Side-chain chemistry of a nanobody against an IS30-like helix-turn-helix domain

The target is a transposase IS30-like HTH domain-containing protein from Bacillota: MRRYKYITFQDRRTLAAAYERGERAADIAERLGVTVATVYRELKRGESTDGSGNVILDRNQRPAYSPVIAQQTVQASFKRRGRTTAESNAGA

The starting binder is a nanobody (VHH): QVQLQESGGGLVQAGGSLRLSCAVSGITFSKADFYWYRQAPGKQRELVAIIFDNGRIFYADSAKGRFTISRDNTKNTVYLQMDNLKPEDTAVYYCNADLNLVEYWGQGTQVTVSS

Backbone model:
Amino acid sequence: MRRYKYITFQDRRTLAAAYERGERAADIAERLGVTVATVYRELKRGESTDGSGNVILDRNQRPAYSPVIAQQTVQASFKRRGRTTAESNAGA
Amino acid sequence: QVQLQESGGGLVQAGGSLRLSCAVSGITFSKADFYWYRQAPGKQRELVAIIFDNGRIFYADSAKGRFTISRDNTKNTVYLQMDNLKPEDTAVYYCNADLNLVEYWGQGTQVTVSS
Repeated sequence: MRRYKYITFQDRRTLAAAYERGERAADIAERLGVTVATVYRELKRGESTDGSGNVILDRNQRPAYSPVIAQQTVQASFKRRGRTTAESNAGA
Repeated sequence: QVQLQESGGGLVQAGGSLRLSCAVSGITFSKADFYWYRQAPGKQRELVAIIFDNGRIFYADSAKGRFTISRDNTKNTVYLQMDNLKPEDTAVYYCNADLNLVEYWGQGTQVTVSS
């Protein structure tokens, strides 16, 4: 079992710019110093859907990538165990 | 305990086919993303294919048009159908799962393609 290396928000912005230019995932991986699998995982984290549930595509006809959505997805997984201190104290 | 157990490898003639299986237990199968990797002697391990929990699939260039990844939620099993096999496909093939930012690896199954 192995945990992922964290991608910084600046890395996500770099990925987004390269992806918008139409660069392939392998080339983006080399640019960031990560594996190609890491790039594909990141791209999935940054996907969004329209009101009908269809994946939103970019101008290159690939699933659009949002560094903000990807960051939120990762942050949500870290907050799964949290609860507010105020609620815990109120229950005391 | 999480287990990924590959099977279906073996010796096959060039041009032939094999189907690899990865039996998965100990995680919520439907929420995991699955990967096939391979490693040939003296080479670095490389990605072959991905299937995400939402059904999206990606193939490495070496696999496109010849390999098909799939998943069966009723059997908690991931497959790699390999057609038109070539000697350069000879490698140990590994199943990998990603769930909640944690990776799990199988032990690998050998595929040998003779000319």

The site centres on a target helix carrying Val36, Ala37, Tyr40, Arg41 and Lys44. In the starting model, the binder's framework and CDR2 gather around the Tyr40 ring, while acidic residues from all three CDR loops pair with the two basic side chains. CDR3 also reaches target Val74 and Ser77. Numbering runs sequentially along each chain and follows no antibody scheme. All structures and changes in binding are computed predictions, not measurements.

1. Together, p.Asp33Arg in CDR1 and p.Leu101Ile in CDR3 make predicted affinity fall sharply. Originally, Asp33 forms a salt bridge with target Lys44, and Leu101 rests against target Val74 and Ser77. The variant cannot be placed reliably on the target. Charge reversal beside Lys44 is a plausible cause, but the two substitutions cannot be separated.

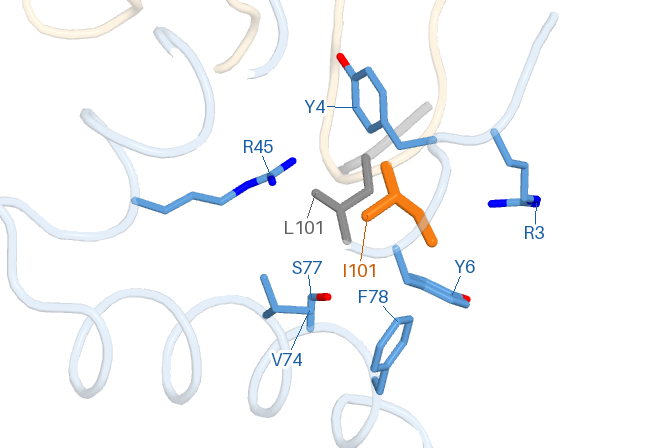
The p.Leu101Ile substitution, overlaid on the earlier pose, with the old side chain gray, the new one orange, and target residues including Val74 and Ser77 blue. These views use one predicted model apiece and draw its polar contacts as dashes; a bond that most other predictions lack is treated as absent in the text.

2. In CDR2, p.Asp53Arg is predicted to be strongly deleterious. Asp53 also pairs with target Lys44, and with arginine here no dependable complex emerges. The substitution probably turns an attraction into a repulsion between positive charges.

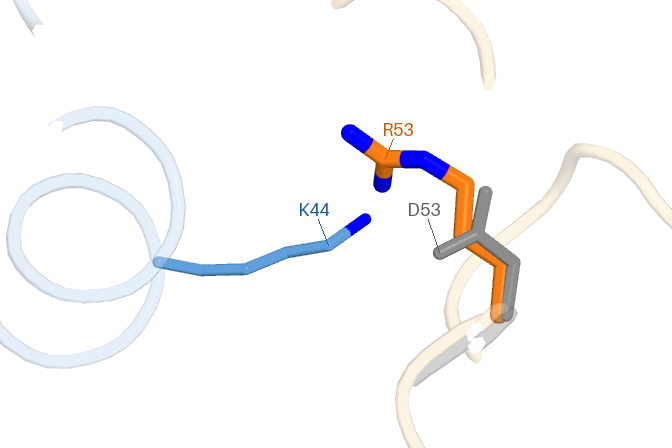
The p.Asp53Arg substitution, overlaid on the earlier pose beside target Lys44.

3. With p.Asn100Asp in CDR3, predicted affinity rises. The asparagine has no steady partner, whereas aspartate forms a salt bridge with target Arg80, a hydrogen bond to Ser77, and backbone hydrogen bonds with Ser77 and Arg81. Binder Val102 also settles against Arg81. A negative charge, added with little change in size, seems to anchor the loop on this basic helix. This variant becomes the best design so far.

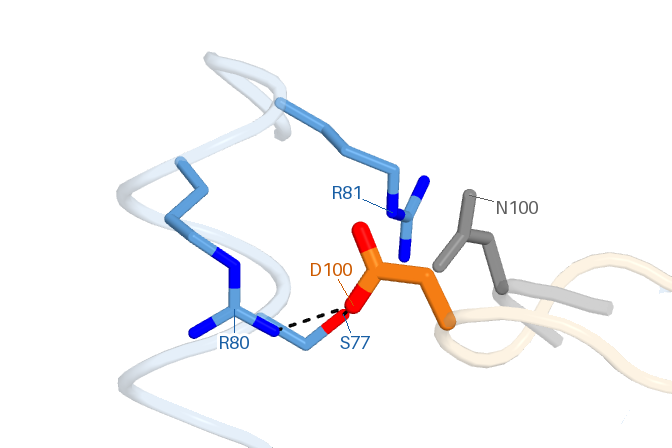
The p.Asn100Asp substitution with target Ser77, Arg80 and Arg81.

4. The CDR2 pair p.Phe52Trp and p.Phe58Val is predicted to be beneficial. The partners stay the same: position 52 lies against target Tyr40 and Lys44, and position 58 against Tyr40. A larger ring with a smaller neighbour may fit this surface better, though neither can be credited alone. Both are carried forward.

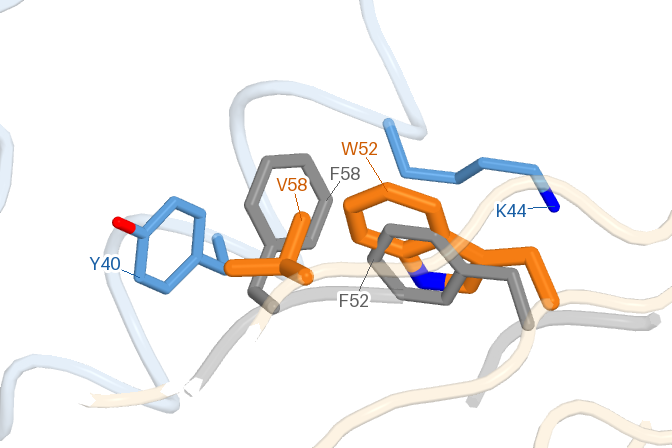
The p.Phe52Trp and p.Phe58Val substitutions with target Tyr40 and Lys44.

5. Introducing p.Leu101Lys lowers predicted affinity greatly. Leucine contacts target Arg45, Val74 and Ser77, while lysine lies against Phe78 instead. The binder's framework residues Tyr37 and Leu47 lose contact with target Ala37, and Tyr37 loses its hydrogen bond to target Arg41. A positive charge near Arg45 may unsettle the wider interface.

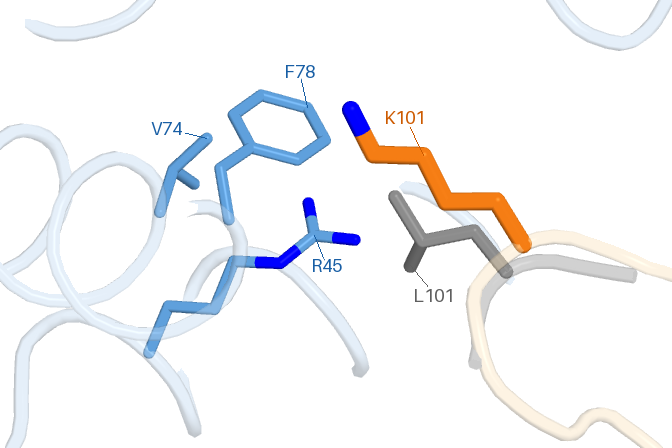
The p.Leu101Lys substitution with target Arg45, Val74 and Phe78, the old binder overlaid on the new pose.

6. Combining p.Val58Met with p.Glu103Trp in CDR3 is predicted to be deleterious. Methionine still meets target Tyr40. Tryptophan touches target Arg41 and Ala92 but cannot replace glutamate's salt bridge to Arg41. The binder shifts, and its Tyr35 loses a hydrogen bond to that arginine, suggesting that bulk is a poor exchange for polar pairing here.

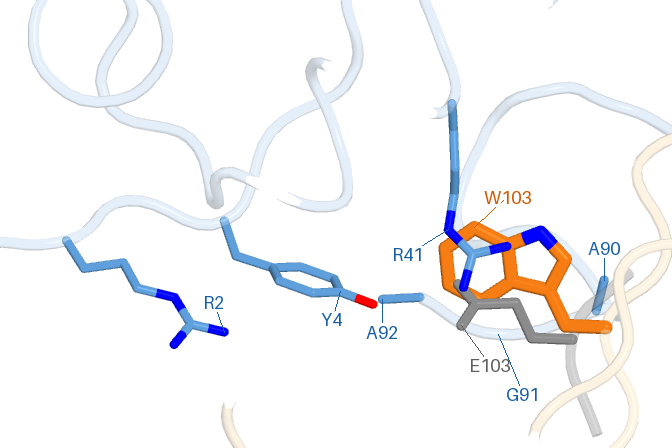
The p.Glu103Trp substitution with target residues including Arg41 and Ala92.

7. When p.Tyr35Arg in CDR1 accompanies p.Asp100Ser, predicted affinity falls steeply. Tyr35 normally leans on target Arg41 and hydrogen-bonds to it, while Asp100 pairs with target Arg80 and Arg81. No trustworthy pose is found for the variant. Adding a positive charge and removing a negative one could both hurt on so basic a surface.

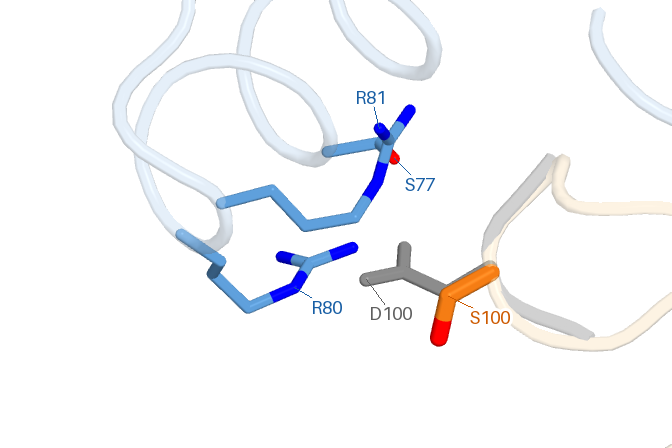
The p.Asp100Ser substitution, overlaid on the earlier pose with target Ser77, Arg80 and Arg81.

8. The reversion p.Trp52Phe, made with p.Val58Asp, reduces predicted affinity. Both positions still touch target Tyr40, and Phe52 meets target Arg41 as well as Lys44. However, the binder moves: its Asp33 loses the salt bridge to Lys44, and its Tyr37 parts from target Ala37 and Arg41. These indirect losses may explain the decline.

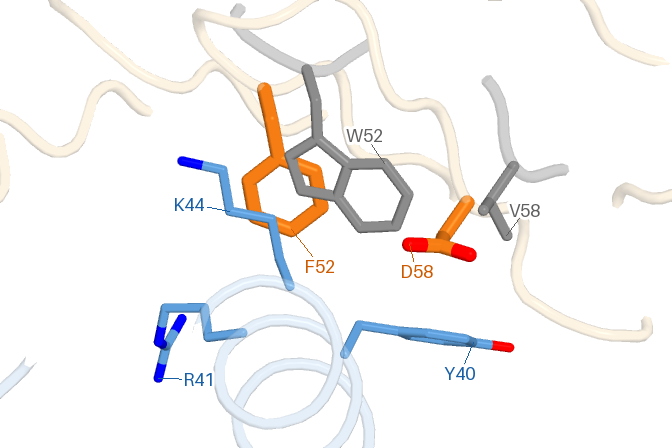
The p.Trp52Phe and p.Val58Asp substitutions with target Tyr40, Arg41 and Lys44.

9. On its own, p.Tyr35Arg is predicted to be strongly deleterious. The ring and hydroxyl that meet target Arg41 give way to a like charge, and the binder's placement becomes uncertain. Repulsion and lost packing are likely contributors. This substitution could account for the result of variant 7, leaving the effect of serine at binder position 100 unknown.

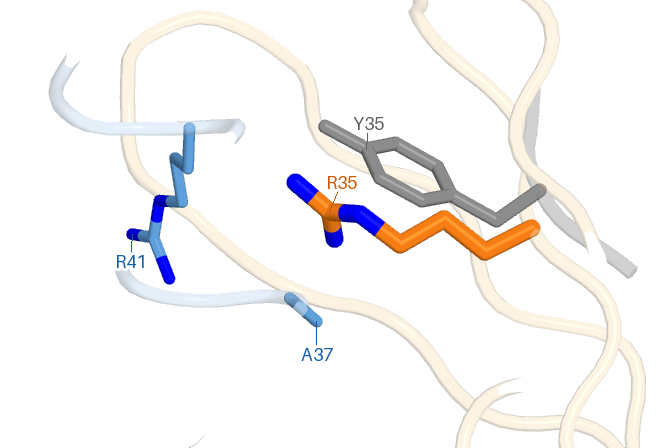
The p.Tyr35Arg substitution with target Ala37 and Arg41.

10. In CDR3, p.Asp98Glu with p.Asp100Asn is predicted to be neutral. The longer Glu98 keeps the salt bridge to target Arg41 and adds one to Arg45. Asn100 gives up the links to target Ser77 and Arg80, keeping only a backbone hydrogen bond with Arg81. Gain and loss may cancel, and neither substitution is kept.

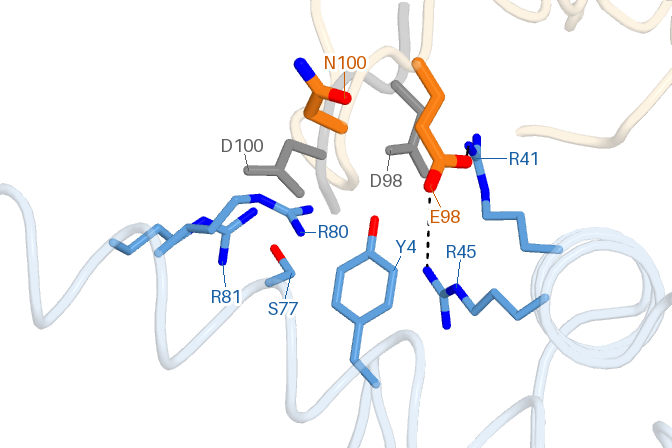
The p.Asp98Glu and p.Asp100Asn substitutions with target residues including Arg41, Arg45, Arg80 and Arg81.

11. Pairing p.Asp33Tyr with p.Glu103Met brings a large fall in predicted affinity. The acids that pair with target Lys44 and Arg41 both disappear, and the complex cannot be modelled with confidence. Neither replacement is positive, so losing these charges may be costly even without reversing them, although altered shape could also matter.

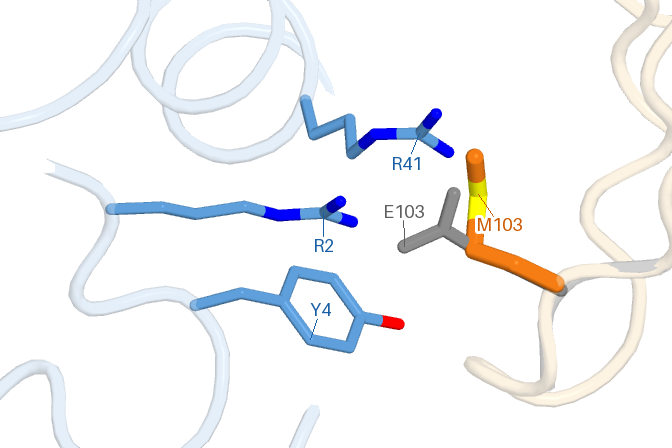
The p.Glu103Met substitution, overlaid on the earlier pose with target Arg2, Tyr4 and Arg41.

12. Two reversions, p.Trp52Phe and p.Asp100Asn, are together predicted to be deleterious. Phe52 keeps contact with target Lys44 but leaves Tyr40. Asn100 forms no salt bridges and only grazes target Ser77 and Arg81. Unlike variant 10, this one has no Glu98 that might compensate, and it also shrinks the ring at position 52.

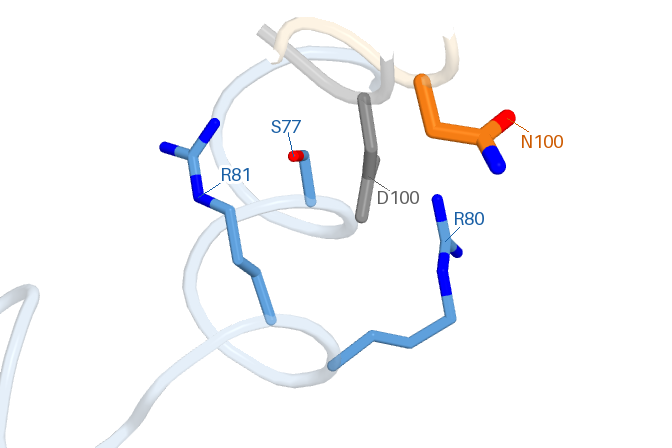
The p.Asp100Asn substitution with target Ser77, Arg80 and Arg81.

13. With p.Leu101Gly and p.Val102Ile in CDR3, predicted affinity is essentially unchanged. Glycine loses leucine's packing and merely brushes target Ser77 and Arg81. Isoleucine rests on Arg81 as valine does, while binder Asp100 loses its salt bridge to that residue. Leucine's hydrophobic bulk therefore appears dispensable in this setting. The pair is not retained.

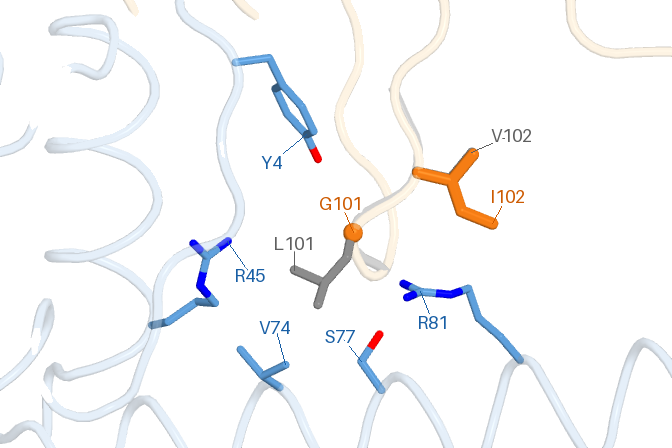
The p.Leu101Gly and p.Val102Ile substitutions with target residues including Arg45, Val74, Ser77 and Arg81.

14. A variant with p.Lys31Asp in CDR1 and p.Ile57Met in CDR2 is predicted to be neutral. Neither position has a lasting target contact before or after. Extra negative charge apparently offers little without a partner to meet it, and the best design so far stays the same.

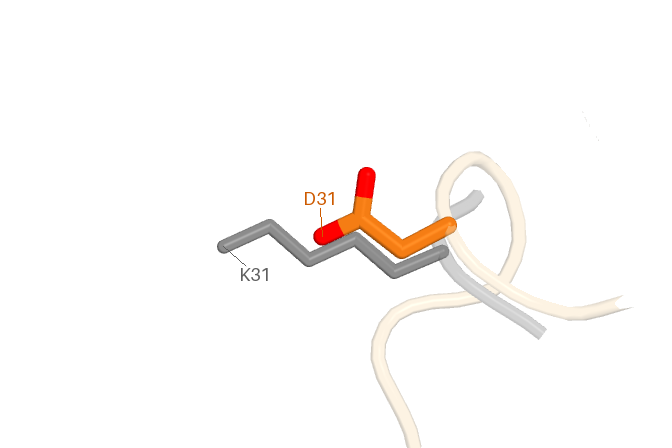
The p.Lys31Asp substitution, with no target residue near enough to draw.

15. After p.Glu103Phe alone, predicted affinity falls. The ring still lies against target Arg41, but the salt bridge is gone, as are the hydrogen bonds to Arg41 from binder Tyr35, Tyr37 and Asn96. Glutamate may hold the flexible arginine where these other partners can reach it.

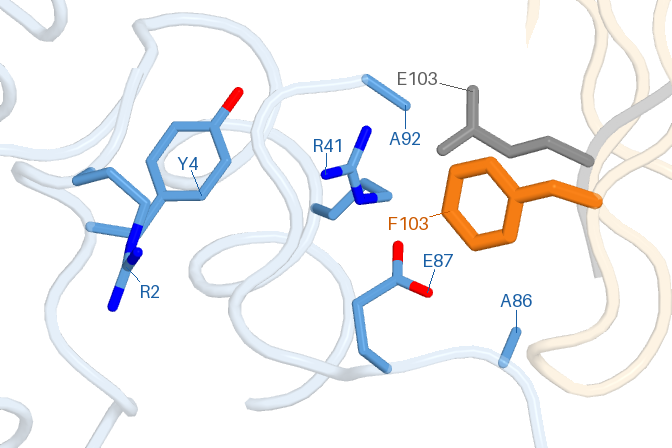
The p.Glu103Phe substitution with target residues including Tyr4 and Arg41.

16. The CDR2 substitution p.Ile50Ala is predicted to be deleterious. Isoleucine sits against target Tyr40, whereas alanine makes no steady contact, and binder Tyr35 also loses its hydrogen bond to target Arg41. A lone methyl group is probably too small to fill the space beside the target's ring.

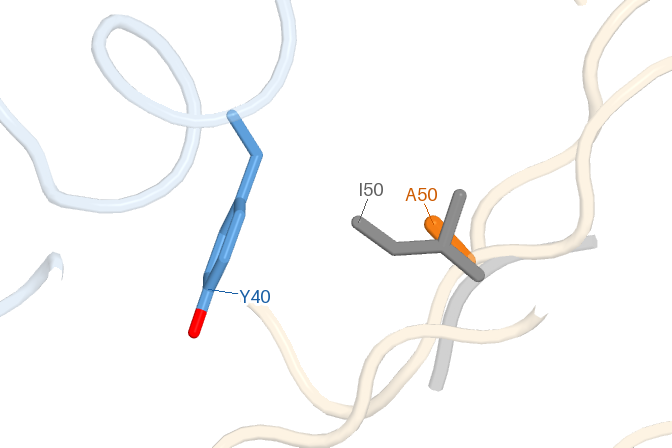
The p.Ile50Ala substitution with target Tyr40.

17. With p.Leu101Tyr and p.Glu103Asp, predicted affinity drops sharply. Tyr101 keeps contact with target Arg45 and Val74 but not Ser77. Asp103 still pairs with target Arg41, though it now rests on Tyr4. Binder Asp100 loses a hydrogen bond to target Ser77 and its salt bridge to Arg81. The bulkier ring, the shorter acid or both may displace CDR3, even though charge is conserved.

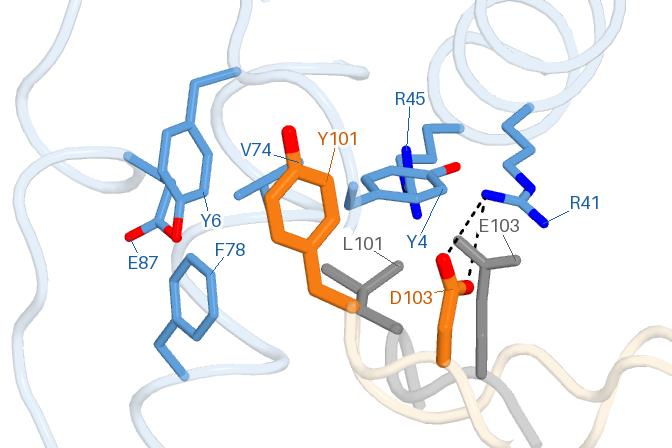
The p.Leu101Tyr and p.Glu103Asp substitutions with target residues including Tyr4, Arg41, Arg45 and Val74.

18. At the base of CDR3, p.Asn96Ser leaves predicted affinity about level. The shorter serine loses the hydrogen bond to target Arg41, and binder Asp100 loses its salt bridge to target Arg81. Arg41 has several other partners, which may make this bond expendable. The substitution is not carried forward.

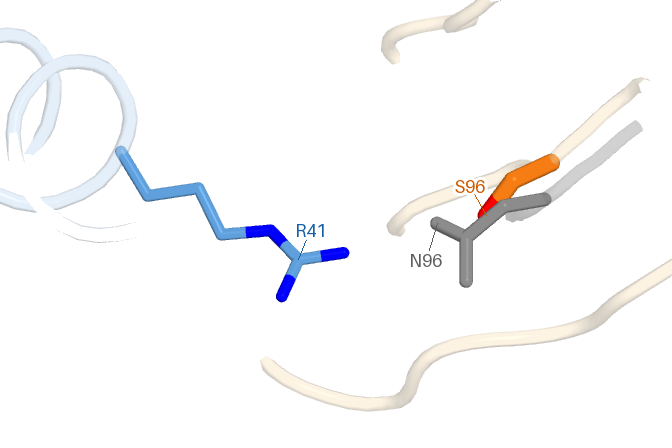
The p.Asn96Ser substitution with target Arg41.

19. Together, p.Val58Glu and p.Leu101Gln raise predicted affinity. Glu58 stays against target Tyr40 and adds a hydrogen bond to it, perhaps through reach that the aspartate of variant 8 lacks. Gln101 leaves target Val74, keeps contact with Arg45 and Ser77, and hydrogen-bonds to Arg45 without bringing lysine's positive charge. These gains appear to outweigh the loss of binder Asp100's hydrogen bonds to Ser77, though their separate contributions are unknown. Both substitutions are kept.

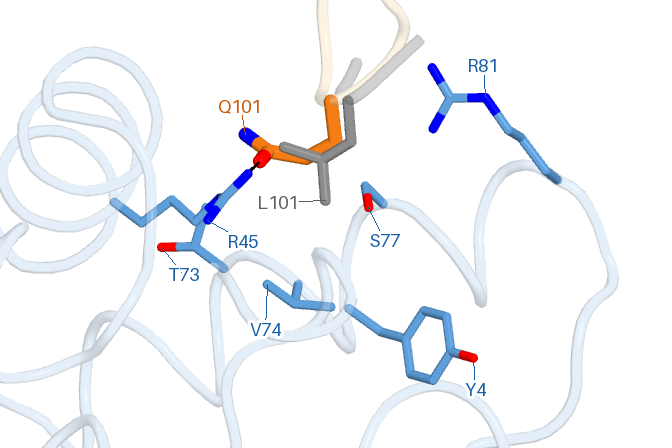
The p.Leu101Gln substitution with target residues including Arg45, Val74 and Ser77.

Variant 19 is the best design overall, with a confidently modelled interface and predicted affinity far above that of the starting nanobody. Relative to the start, it carries p.Phe52Trp, p.Phe58Glu, p.Asn100Asp and p.Leu101Gln: QVQLQESGGGLVQAGGSLRLSCAVSGITFSKADFYWYRQAPGKQRELVAIIWDNGRIEYADSAKGRFTISRDNTKNTVYLQMDNLKPEDTAVYYCNADLDQVEYWGQGTQVTVSS

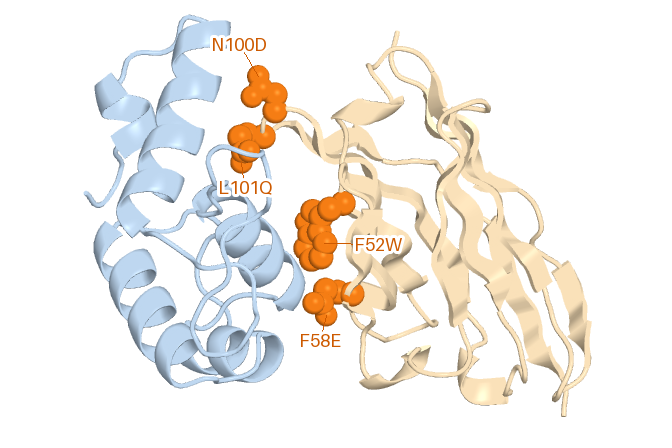
The whole final complex, with the target pale blue, the binder pale orange, and side chains that differ from the start as orange spheres.

The predictions favor a binder that places acids directly opposite this target's basic residues: Asp33 and Asp53 at target Lys44, Asp98 and Glu103 at target Arg41, and Asp100 at target Arg80. Binder Tyr35 and Tyr37 further enclose Arg41, while Asn96 appears less important. Two untested salt bridges are present in both the starting and final models, from binder Arg56 to target Glu47 and from binder Asp61 to target Arg24.

Around target Tyr40, the favored binder offers hydrophobic packing from Leu47, Ile50 and Trp52, with Glu58 both touching the ring and forming a hydrogen bond. In combination with Glu58, uncharged, polar Gln101 suits target Arg45. The predictions argue against positive charge at binder positions 35, 53 and 101, and probably 33, against hydrophobic replacements for Glu103, and against trimming Ile50 to alanine. They also caution against combining a bulky ring at 101 with a shorter acid at 103.